Side-chain changes in a nanobody directed at a secreted protein

The target, a secreted protein or one domain of it: MKNWLLAVGLLAIGGQALAAAKPCEELKSEIDAKLKAKGVSGYSLEVVDKGAAGSAKVVGTCDGGRKEIVYSRK

The starting binder, a 119-residue nanobody: QVQLQESGGGLVQAGGSLRLSCAASGIILLFYYLAWYRQTPGKQRERIAIIKDDDKTKYVDSVKGRFTISRDDAKNTMYLQMNSLIPEDTAVYYCNLGHQFMPDRGHFWGRGTQVTVSS

Here is the predicted structure of the unmutated complex.
């Protein structure tokens, strides 16, 4: 019973599939806010094209998967 | 590369307590949803506790009130405090990490640690 409700809930919560892809600046702000709330400093976040991160640490995908957010320490 | 190091398992009498640790390297734990799973022979691996980056937690009914999942992002480590242990808690316990901003990246798993609760 609970498994059925959880599956339906996931489909209902997936309203992002009905909305435009999350903008990269929105995701970047969300990641930045979480880092600051945890007291992390000395970092940068940069939006790059998908596959352009090289060896940098990818921490998010945005713009329908076309772009990535990379994290680095200063 | 990513490494998960589990510790704290072992043999304990019923009513006892254990604290499991899962130390991570090669990743930033803050970007992950964290979970503990357990598996007994002949059964599917079961997720028993999850903790999100906002520290909200969920537990299955069989461990609620007895087990506490927690995280220490500064130490890149998560924990499972297990109190009031019963023989039914005997299982291999696994830590599991899923990226909260890239869910398609898949999950990282520990090798597992045995917990054995004797009566």
């Amino acid at each position: 019973m609970k498994n059925w409700l959880l599956a339906v809930g996931l489909l209902a919560i997936g309203g992002q599939a009905l909305a435009a892809a999350k903008p990269c600046e929105e995701l970047k702000s969300e990641i930045d806010a979480k880092l600051k709330a945890k007291g992390v400093s000395g970092y940068s976040l940069e939006v790059v094209d998908k596959g352009a991160a090289g060896s940098a640490k990818v921490v998010g995908t945005c713009d329908g998967g076309r772009k990535e957010i990379v994290y680095s320490r200063k | 590369q990513v490494q998960l190091q589990e510790s704290g398992g072992g043999l304990v009498q019923a009513g006892g307590s254990l604290r499991l640790s899962c130390a991570a390297s090669g990743i930033i734990l803050l970007f992950y949803y964290l979970a503990w799973y357990r598996q007994t022979p002949g059964k599917q691996r079961e997720r028993i506790a999850i903790i999100k980056d906002d520290d909200k937690t969920k537990y299955v009914d069989s461990v609620k009130g007895r087990f506490t999942i927690s995280r220490d992002d500064a130490k890149n480590t998560m924990y499972l405090q297990m109190n009031s242990l019963i023989p039914e808690d005997t299982a291999v316990y696994y830590c599991n990490l899923g990226h909260q901003f890239m869910p398609d990246r898949g999950h990282f798993w520990g090798r597992g640690t045995q917990v054995t609760v004797s009566s």

Residues are numbered sequentially along each chain, not by an antibody scheme. All structures and binding effects reported here come from prediction rather than measurement.

The site has a helical side, bearing the target's Leu27, Ile31, Lys34, Leu35 and Lys38, and a strand side, including Lys57 to Thr61 and Tyr71. Initially, the binder's CDR1 loop sets Ile28, Leu30 and Phe31 across the two. Its Asp53 (CDR2) pairs with target Lys34, and its Asp55 (CDR2) and Asp73 (framework) with target Lys38. In CDR3, Phe101 lies against the helix, and His99 and Met102 against a strand. Each trial alters the parent sequence, meaning the best design so far.

1. Computed for tryptophan in place of both Ile28 and Gln100, with tyrosine in place of Phe101: essentially unaltered binding. Trp28 keeps target Lys57 and Tyr71 and reaches Arg73, while Trp100, like the glutamine, only grazes target Lys34. Tyr101 hydrogen-bonds to the target's Glu30 and Lys34. The added contacts bring no net benefit, and the parent sequence stands.

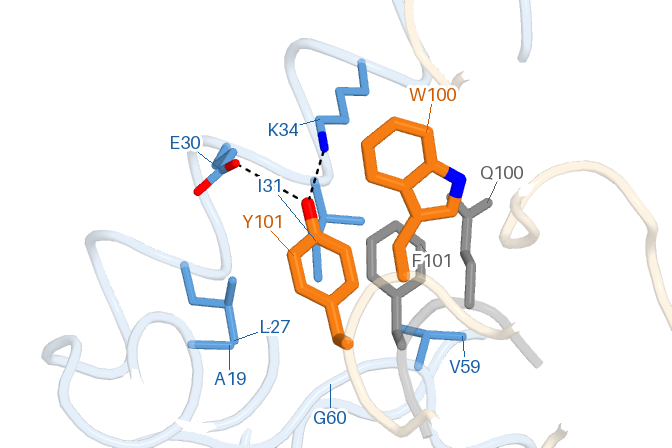
Tyrosine at 101 and tryptophan at 100 near target Leu27, Glu30, Ile31 and Lys34, with old side chains gray, new ones orange and target residues blue. These views use one predicted model apiece and draw its polar contacts as dashes; the discussion ignores those that don't recur across predictions.

2. If the binder takes proline in place of Ile27 and glutamine in place of Phe101, its complex is predicted to form less readily. No reliable pose emerges. Ile27 scarcely meets the target, but Phe101 covers target Leu27 and Ile31, which glutamine may do less well. Proline could also distort CDR1.

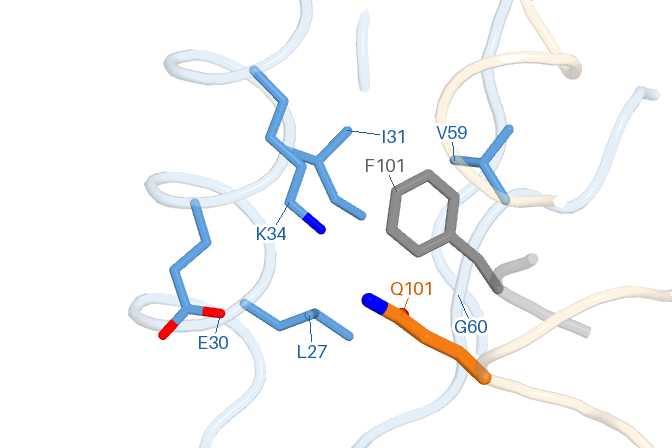
Glutamine in place of Phe101, with target Leu27, Glu30, Ile31 and Lys34.

3. With tyrosine in place of Gly26 and leucine in place of Phe101, predicted affinity decreases. The variant cannot be placed with confidence. Tyrosine may restrict the backbone through which Gly26 hydrogen-bonds to target Lys57, or leucine may lack the ring's reach along the helix.

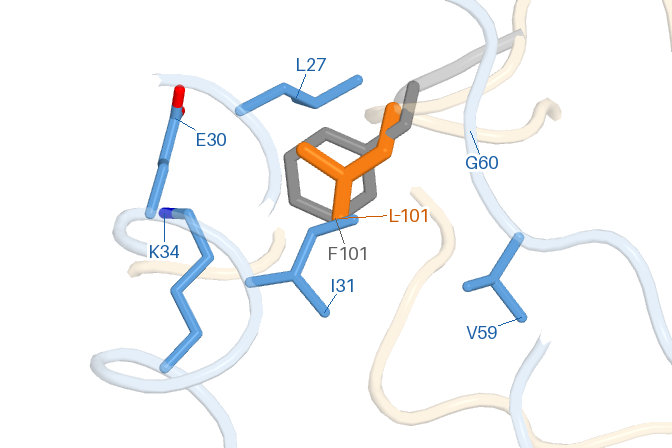
Leucine in place of Phe101, laid onto the parent's pose, with target Leu27, Ile31 and Lys34.

4. Computed for leucine in place of Phe31 and valine in place of Met102: weaker binding. The pose is uncertain. In the parent, Phe31 contacts target Leu35, Val59 and Tyr71, and Met102 stretches along target Val58 to Thr61. Short, branched valine may be unable to cover that stretch, though it is not tested alone.

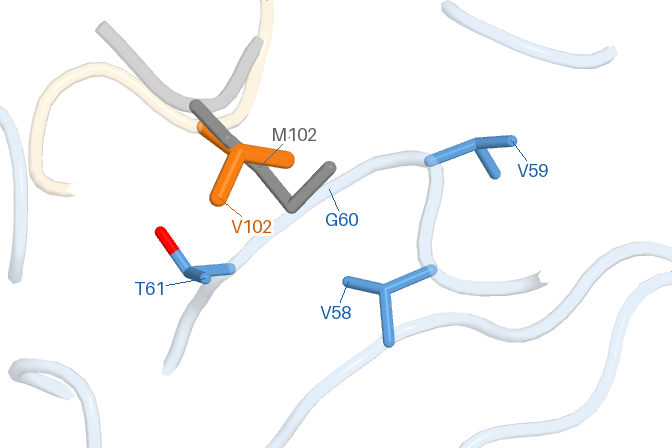
Valine in place of Met102, with target Val58 to Thr61.

5. Given proline in place of Leu30, leucine in place of Phe31 and asparagine in place of His99, the complex is expected to form more readily. Pro30 rests on target Lys38 and Val40, and Leu31 nestles among target Ile31, Lys34, Leu35 and Val59. Asn99 hydrogen-bonds to the backbone of target Val59, where histidine only made packing contact. The binder's Gly26 loses its bond, but its Phe101 gains a backbone-to-backbone bond with target Thr61, and its Arg105 a salt bridge with target Glu68. Leu31 also appears in trial 4, so its companions evidently matter. This variant becomes the parent sequence.

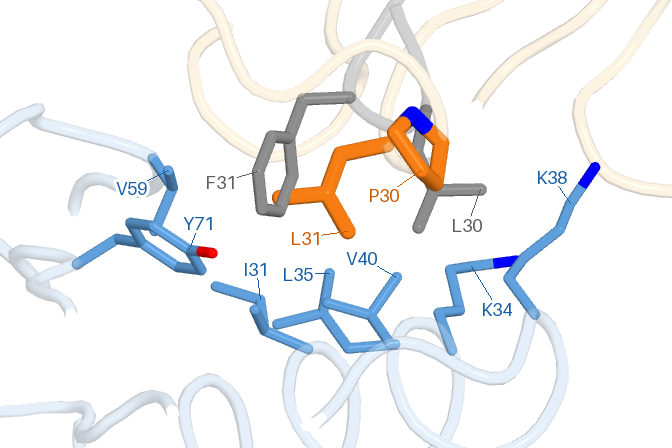
Leucine in place of Phe31 and proline in place of Leu30, with target Ile31, Leu35, Lys38, Val40 and Val59.

6. With asparagine in place of Asp53 and glycine in place of both Asp104 and Arg105, modelled affinity decreases. Neutral Asn53 retains the backbone hydrogen bond to target Lys38 but not the salt bridge to Lys34. Gly105 gives up target Glu68, Gly104 just brushes target Ile13, and the pose shifts. Lost charge pairing is a plausible cause.

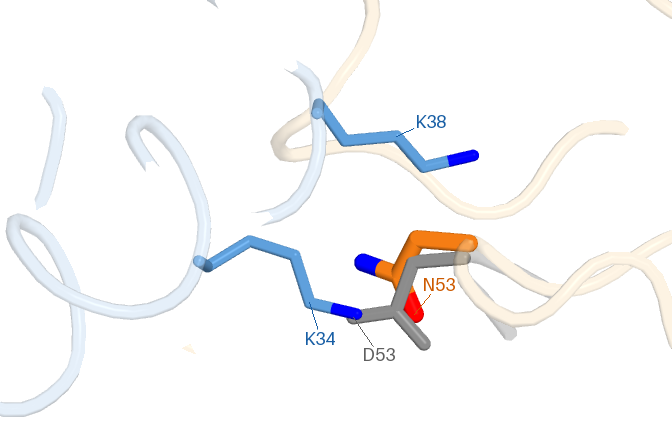
Asparagine in place of Asp53, with target Lys34 and Lys38, the parent laid onto the new pose.

7. Computed for valine in place of Ile28 and tyrosine in place of Phe101: tighter binding. Val28 keeps target Lys57 and Tyr71 and adds Val59, perhaps because the smaller side chain sits closer to the strands. Tyr101 reproduces the phenylalanine's contacts with target Leu27, Ile31 and Thr61. Neither change is isolated, and both are carried forward.

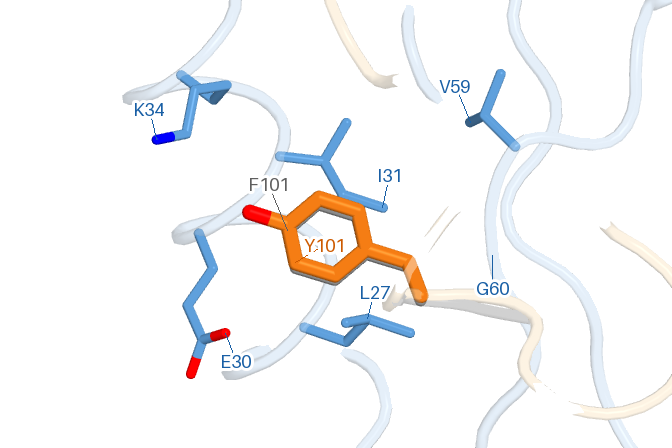
Tyrosine in place of Phe101, with target Leu27, Glu30, Ile31 and Lys34.

8. If the binder takes isoleucine in place of Gly98 and arginine in place of Tyr101, its complex is predicted to form more readily. Arg101 still lies on target Leu27 and Ile31, presumably through its long aliphatic stem, and adds a further hydrogen bond involving the backbone at target Thr61. The binder's Arg105 now leans on target Val58 while keeping its salt bridge. Ile98 has no steady target contact, so any contribution is probably indirect. Both changes enter the parent sequence.

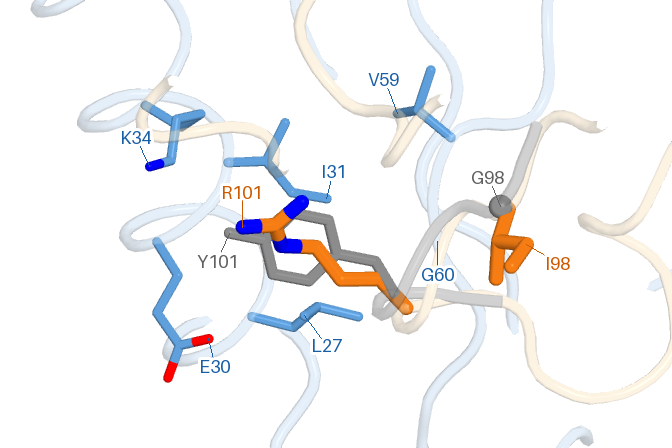
Arginine in place of Tyr101 and isoleucine in place of Gly98, with target Leu27, Ile31 and Val59.

9. With asparagine in place of Asp53 and glycine in place of Arg105, predicted affinity falls sharply. Asn53 keeps only its bond to target Lys38, and Gly105 leaves target Val58 and Glu68. The binder's Leu31 also slips off target Lys34, though its Pro103 gains Thr61. As in trial 6, the salt bridges appear important, but their shares cannot be separated.

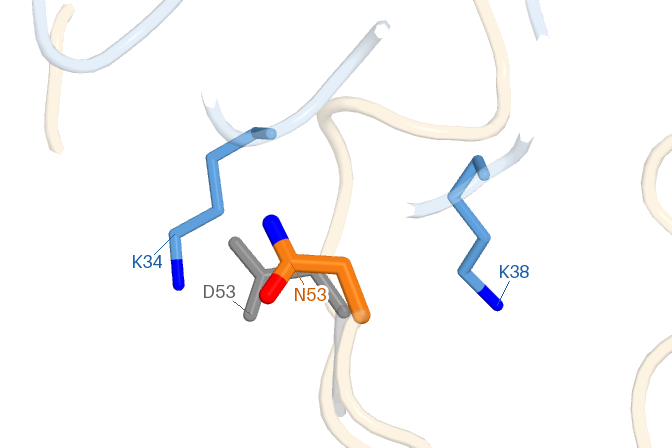
Asparagine in place of Asp53, with target Lys34 and Lys38.

10. Computed for phenylalanine in place of Val28, isoleucine in place of Leu31 and leucine in place of Asp55: much weaker binding. No dependable pose is found. Leucine cannot replace the salt bridge from Asp55 to target Lys38, and isoleucine's earlier branching may fit poorly beside target Leu35. Bulk at 28 is a less obvious culprit, since trial 1 tolerates tryptophan there.

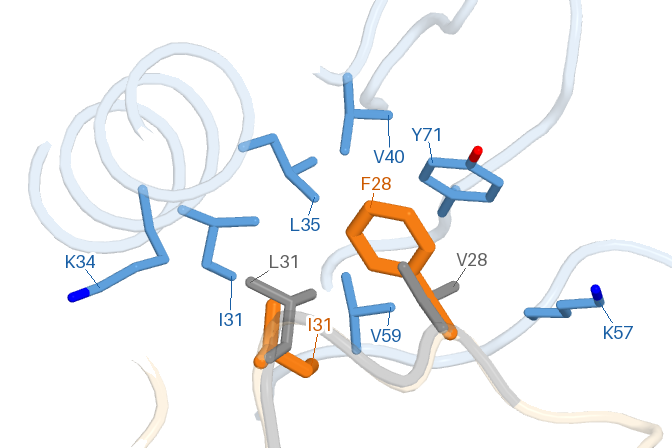
Phenylalanine in place of Val28 and isoleucine in place of Leu31, laid onto the parent's pose, with target Leu35, Val59 and Tyr71.

11. Given proline in place of Asp53 and aspartate in place of Met102, the complex is expected to form far less readily. Its geometry is unresolved. Proline removes the charge that pairs with target Lys34, while aspartate brings a short, charged group to the surface that methionine covers around target Val58 and Val59. Either could be costly.

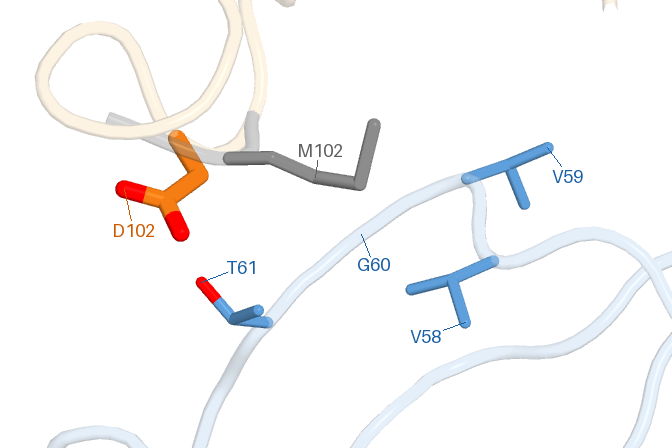
Aspartate in place of Met102, laid onto the parent's pose, with target Val58 to Thr61.

12. With alanine in place of Leu31 and histidine in place of Arg101, modelled affinity drops steeply. His101 preserves the arginine's contacts and adds target Glu30 and a hydrogen bond to Lys34. Ala31, however, leaves target Ile31, Lys34 and Leu35 and hardly reaches Val59, and the binder's Asp53 no longer rests against Lys34. The vacated hydrophobic patch is the likelier explanation.

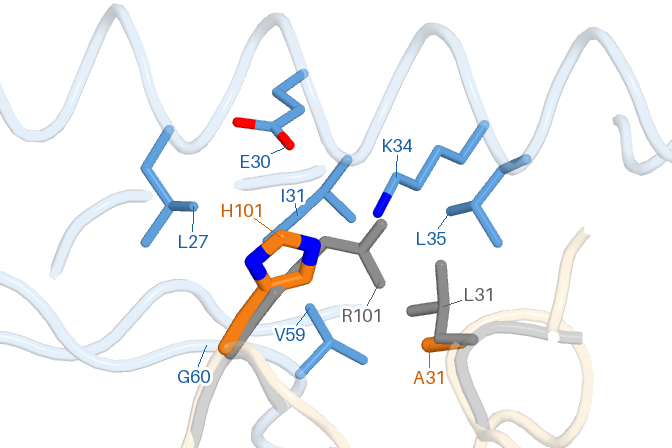
Histidine in place of Arg101 and alanine in place of Leu31, with target Leu27, Ile31, Lys34 and Leu35.

13. Computed for valine in place of Asn99 and leucine in place of Met102: much weaker binding. Valine's side chain cannot hydrogen-bond to the backbone of target Val59, and Leu102 covers only Val59 and Gly60. The pose moves, with the binder's Leu29 displacing its Val28 and Leu31 from Val59, and its Asp55 parting from target Lys38. CDR3's hold on the strand seems to position the other loops.

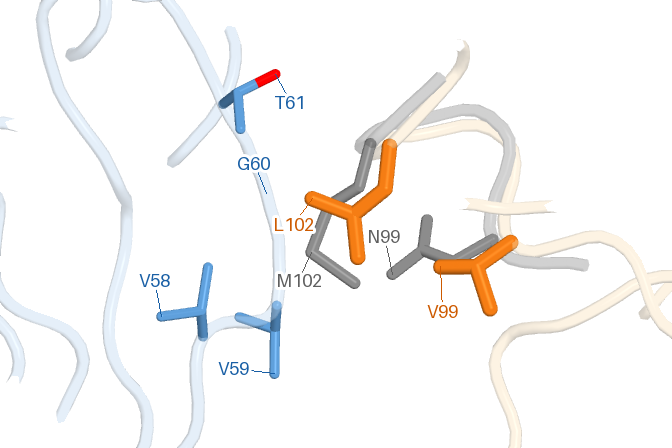
Leucine in place of Met102 and valine in place of Asn99, with target Val58 to Thr61.

14. If the binder takes glutamate in place of Lys58, tyrosine in place of Arg101 and glycine in place of Asp104, its complex is predicted to form about as readily. Binder positions 58 and 104 make no steady contact before or after. Tyr101 keeps target Leu27, Ile31 and the backbone pairing with Thr61, although the extra bond there goes, as does the contact of binder Arg105 with target Val58. Arginine at 101 thus seems dispensable, but the parent sequence is retained.

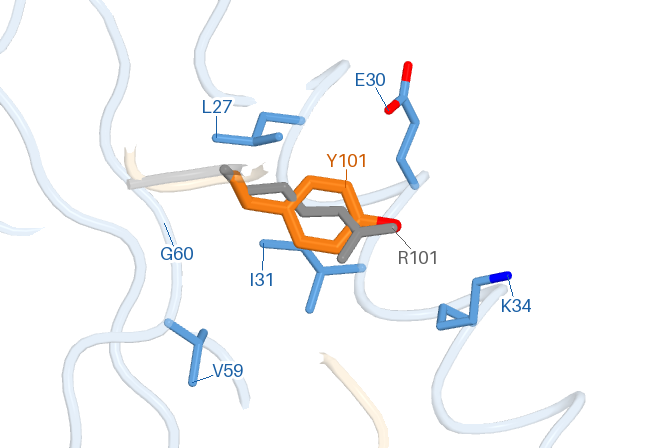
Tyrosine in place of Arg101, with target Leu27, Ile31 and Lys34.

15. With phenylalanine in place of Leu31, threonine in place of Asp54 and arginine in place of Asn99, predicted affinity decreases greatly. The binder has no trustworthy placement. Asp54 is peripheral and Phe31 is accommodated in the starting design, so suspicion falls on arginine, which may be too long to reproduce the bond to target Val59.

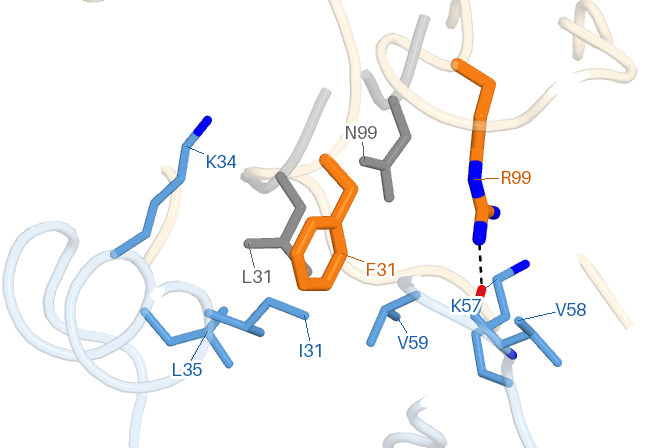
Phenylalanine in place of Leu31 and arginine in place of Asn99, with target Ile31, Leu35 and Val59.

16. Computed for valine in place of Pro30, glutamate in place of Leu31 and proline in place of Arg101: much weaker binding. The pose is again uncertain. Glutamate would bring charge into the hydrophobic patch around target Leu35, and proline at 101 lacks the amide hydrogen that pairing with target Thr61 may require. The valine's effect is unknown.

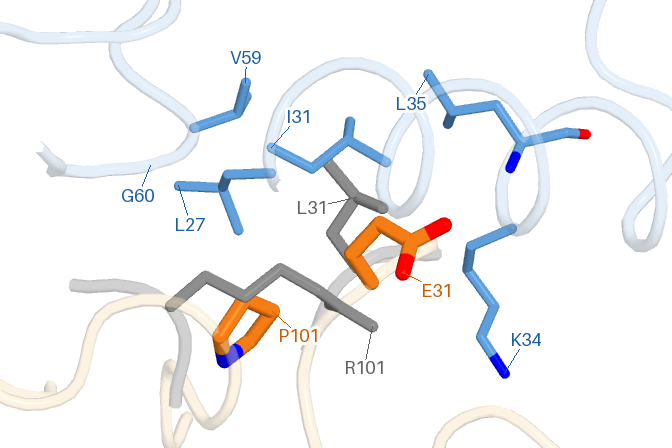
Glutamate in place of Leu31 and proline in place of Arg101, laid onto the parent's pose, with target Leu27, Ile31 and Leu35.

17. Given aspartate in place of Gly26, lysine in place of Pro30 and glutamate in place of Asp53, the complex is expected to form far less readily. No convincing arrangement is found. Gly26 only skims target Lys57, but Lys30 would put positive charge beside target Lys38, and Glu53, though still acidic, may overreach target Lys34.

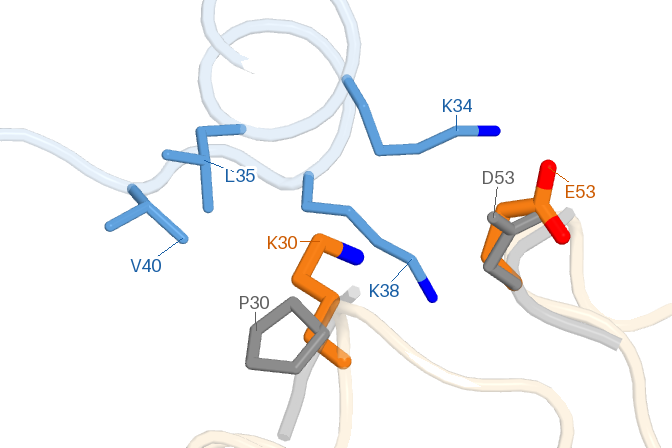
Glutamate in place of Asp53 and lysine in place of Pro30, laid onto the parent's pose, with target Lys34, Lys38 and Val40.

The best design is that of trial 8, which carries Val28, Pro30, Leu31, Ile98, Asn99 and Arg101. It has a confidently modelled interface and is predicted to bind far better than the starting nanobody.

Its sequence: QVQLQESGGGLVQAGGSLRLSCAASGIVLPLYYLAWYRQTPGKQRERIAIIKDDDKTKYVDSVKGRFTISRDDAKNTMYLQMNSLIPEDTAVYYCNLINQRMPDRGHFWGRGTQVTVSS

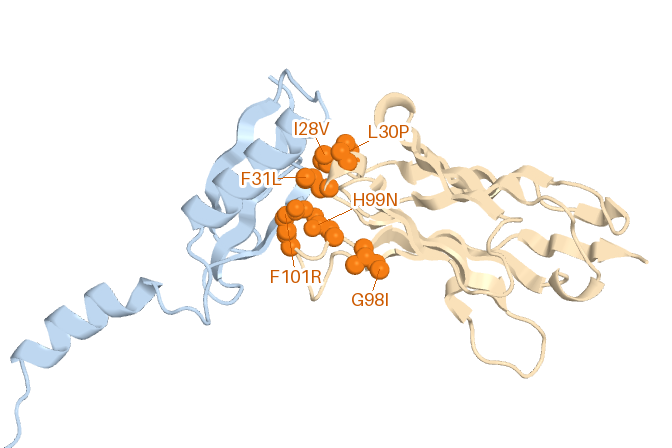
The final complex, target pale blue and binder pale orange, with side chains that differ from the start as orange spheres.

The predictions favor a binder that covers the hydrophobic surface between helix and strands and pairs with the charges around it, although every inference rests on combined changes. In CDR1, they favor valine at 28 against target Val59 and Tyr71, proline at 30 against Val40, and leucine at 31 against Ile31 and Leu35. In CDR3, they favor asparagine at 99 for the backbone of target Val59 and methionine at 102 along the strand. Position 101 accepts arginine or an aromatic residue such as tyrosine, covering target Leu27 and Ile31 while its backbone pairs with Thr61. The binder's Asp53, Asp55 and Asp73 complement target Lys34 and Lys38, and its Arg105 complements Glu68.

The predictions count against removing those charge pairs, placing a tiny or charged residue at 31, putting proline at 101, or replacing Asn99 or Met102. Extra contacts alone do not ensure better predicted binding.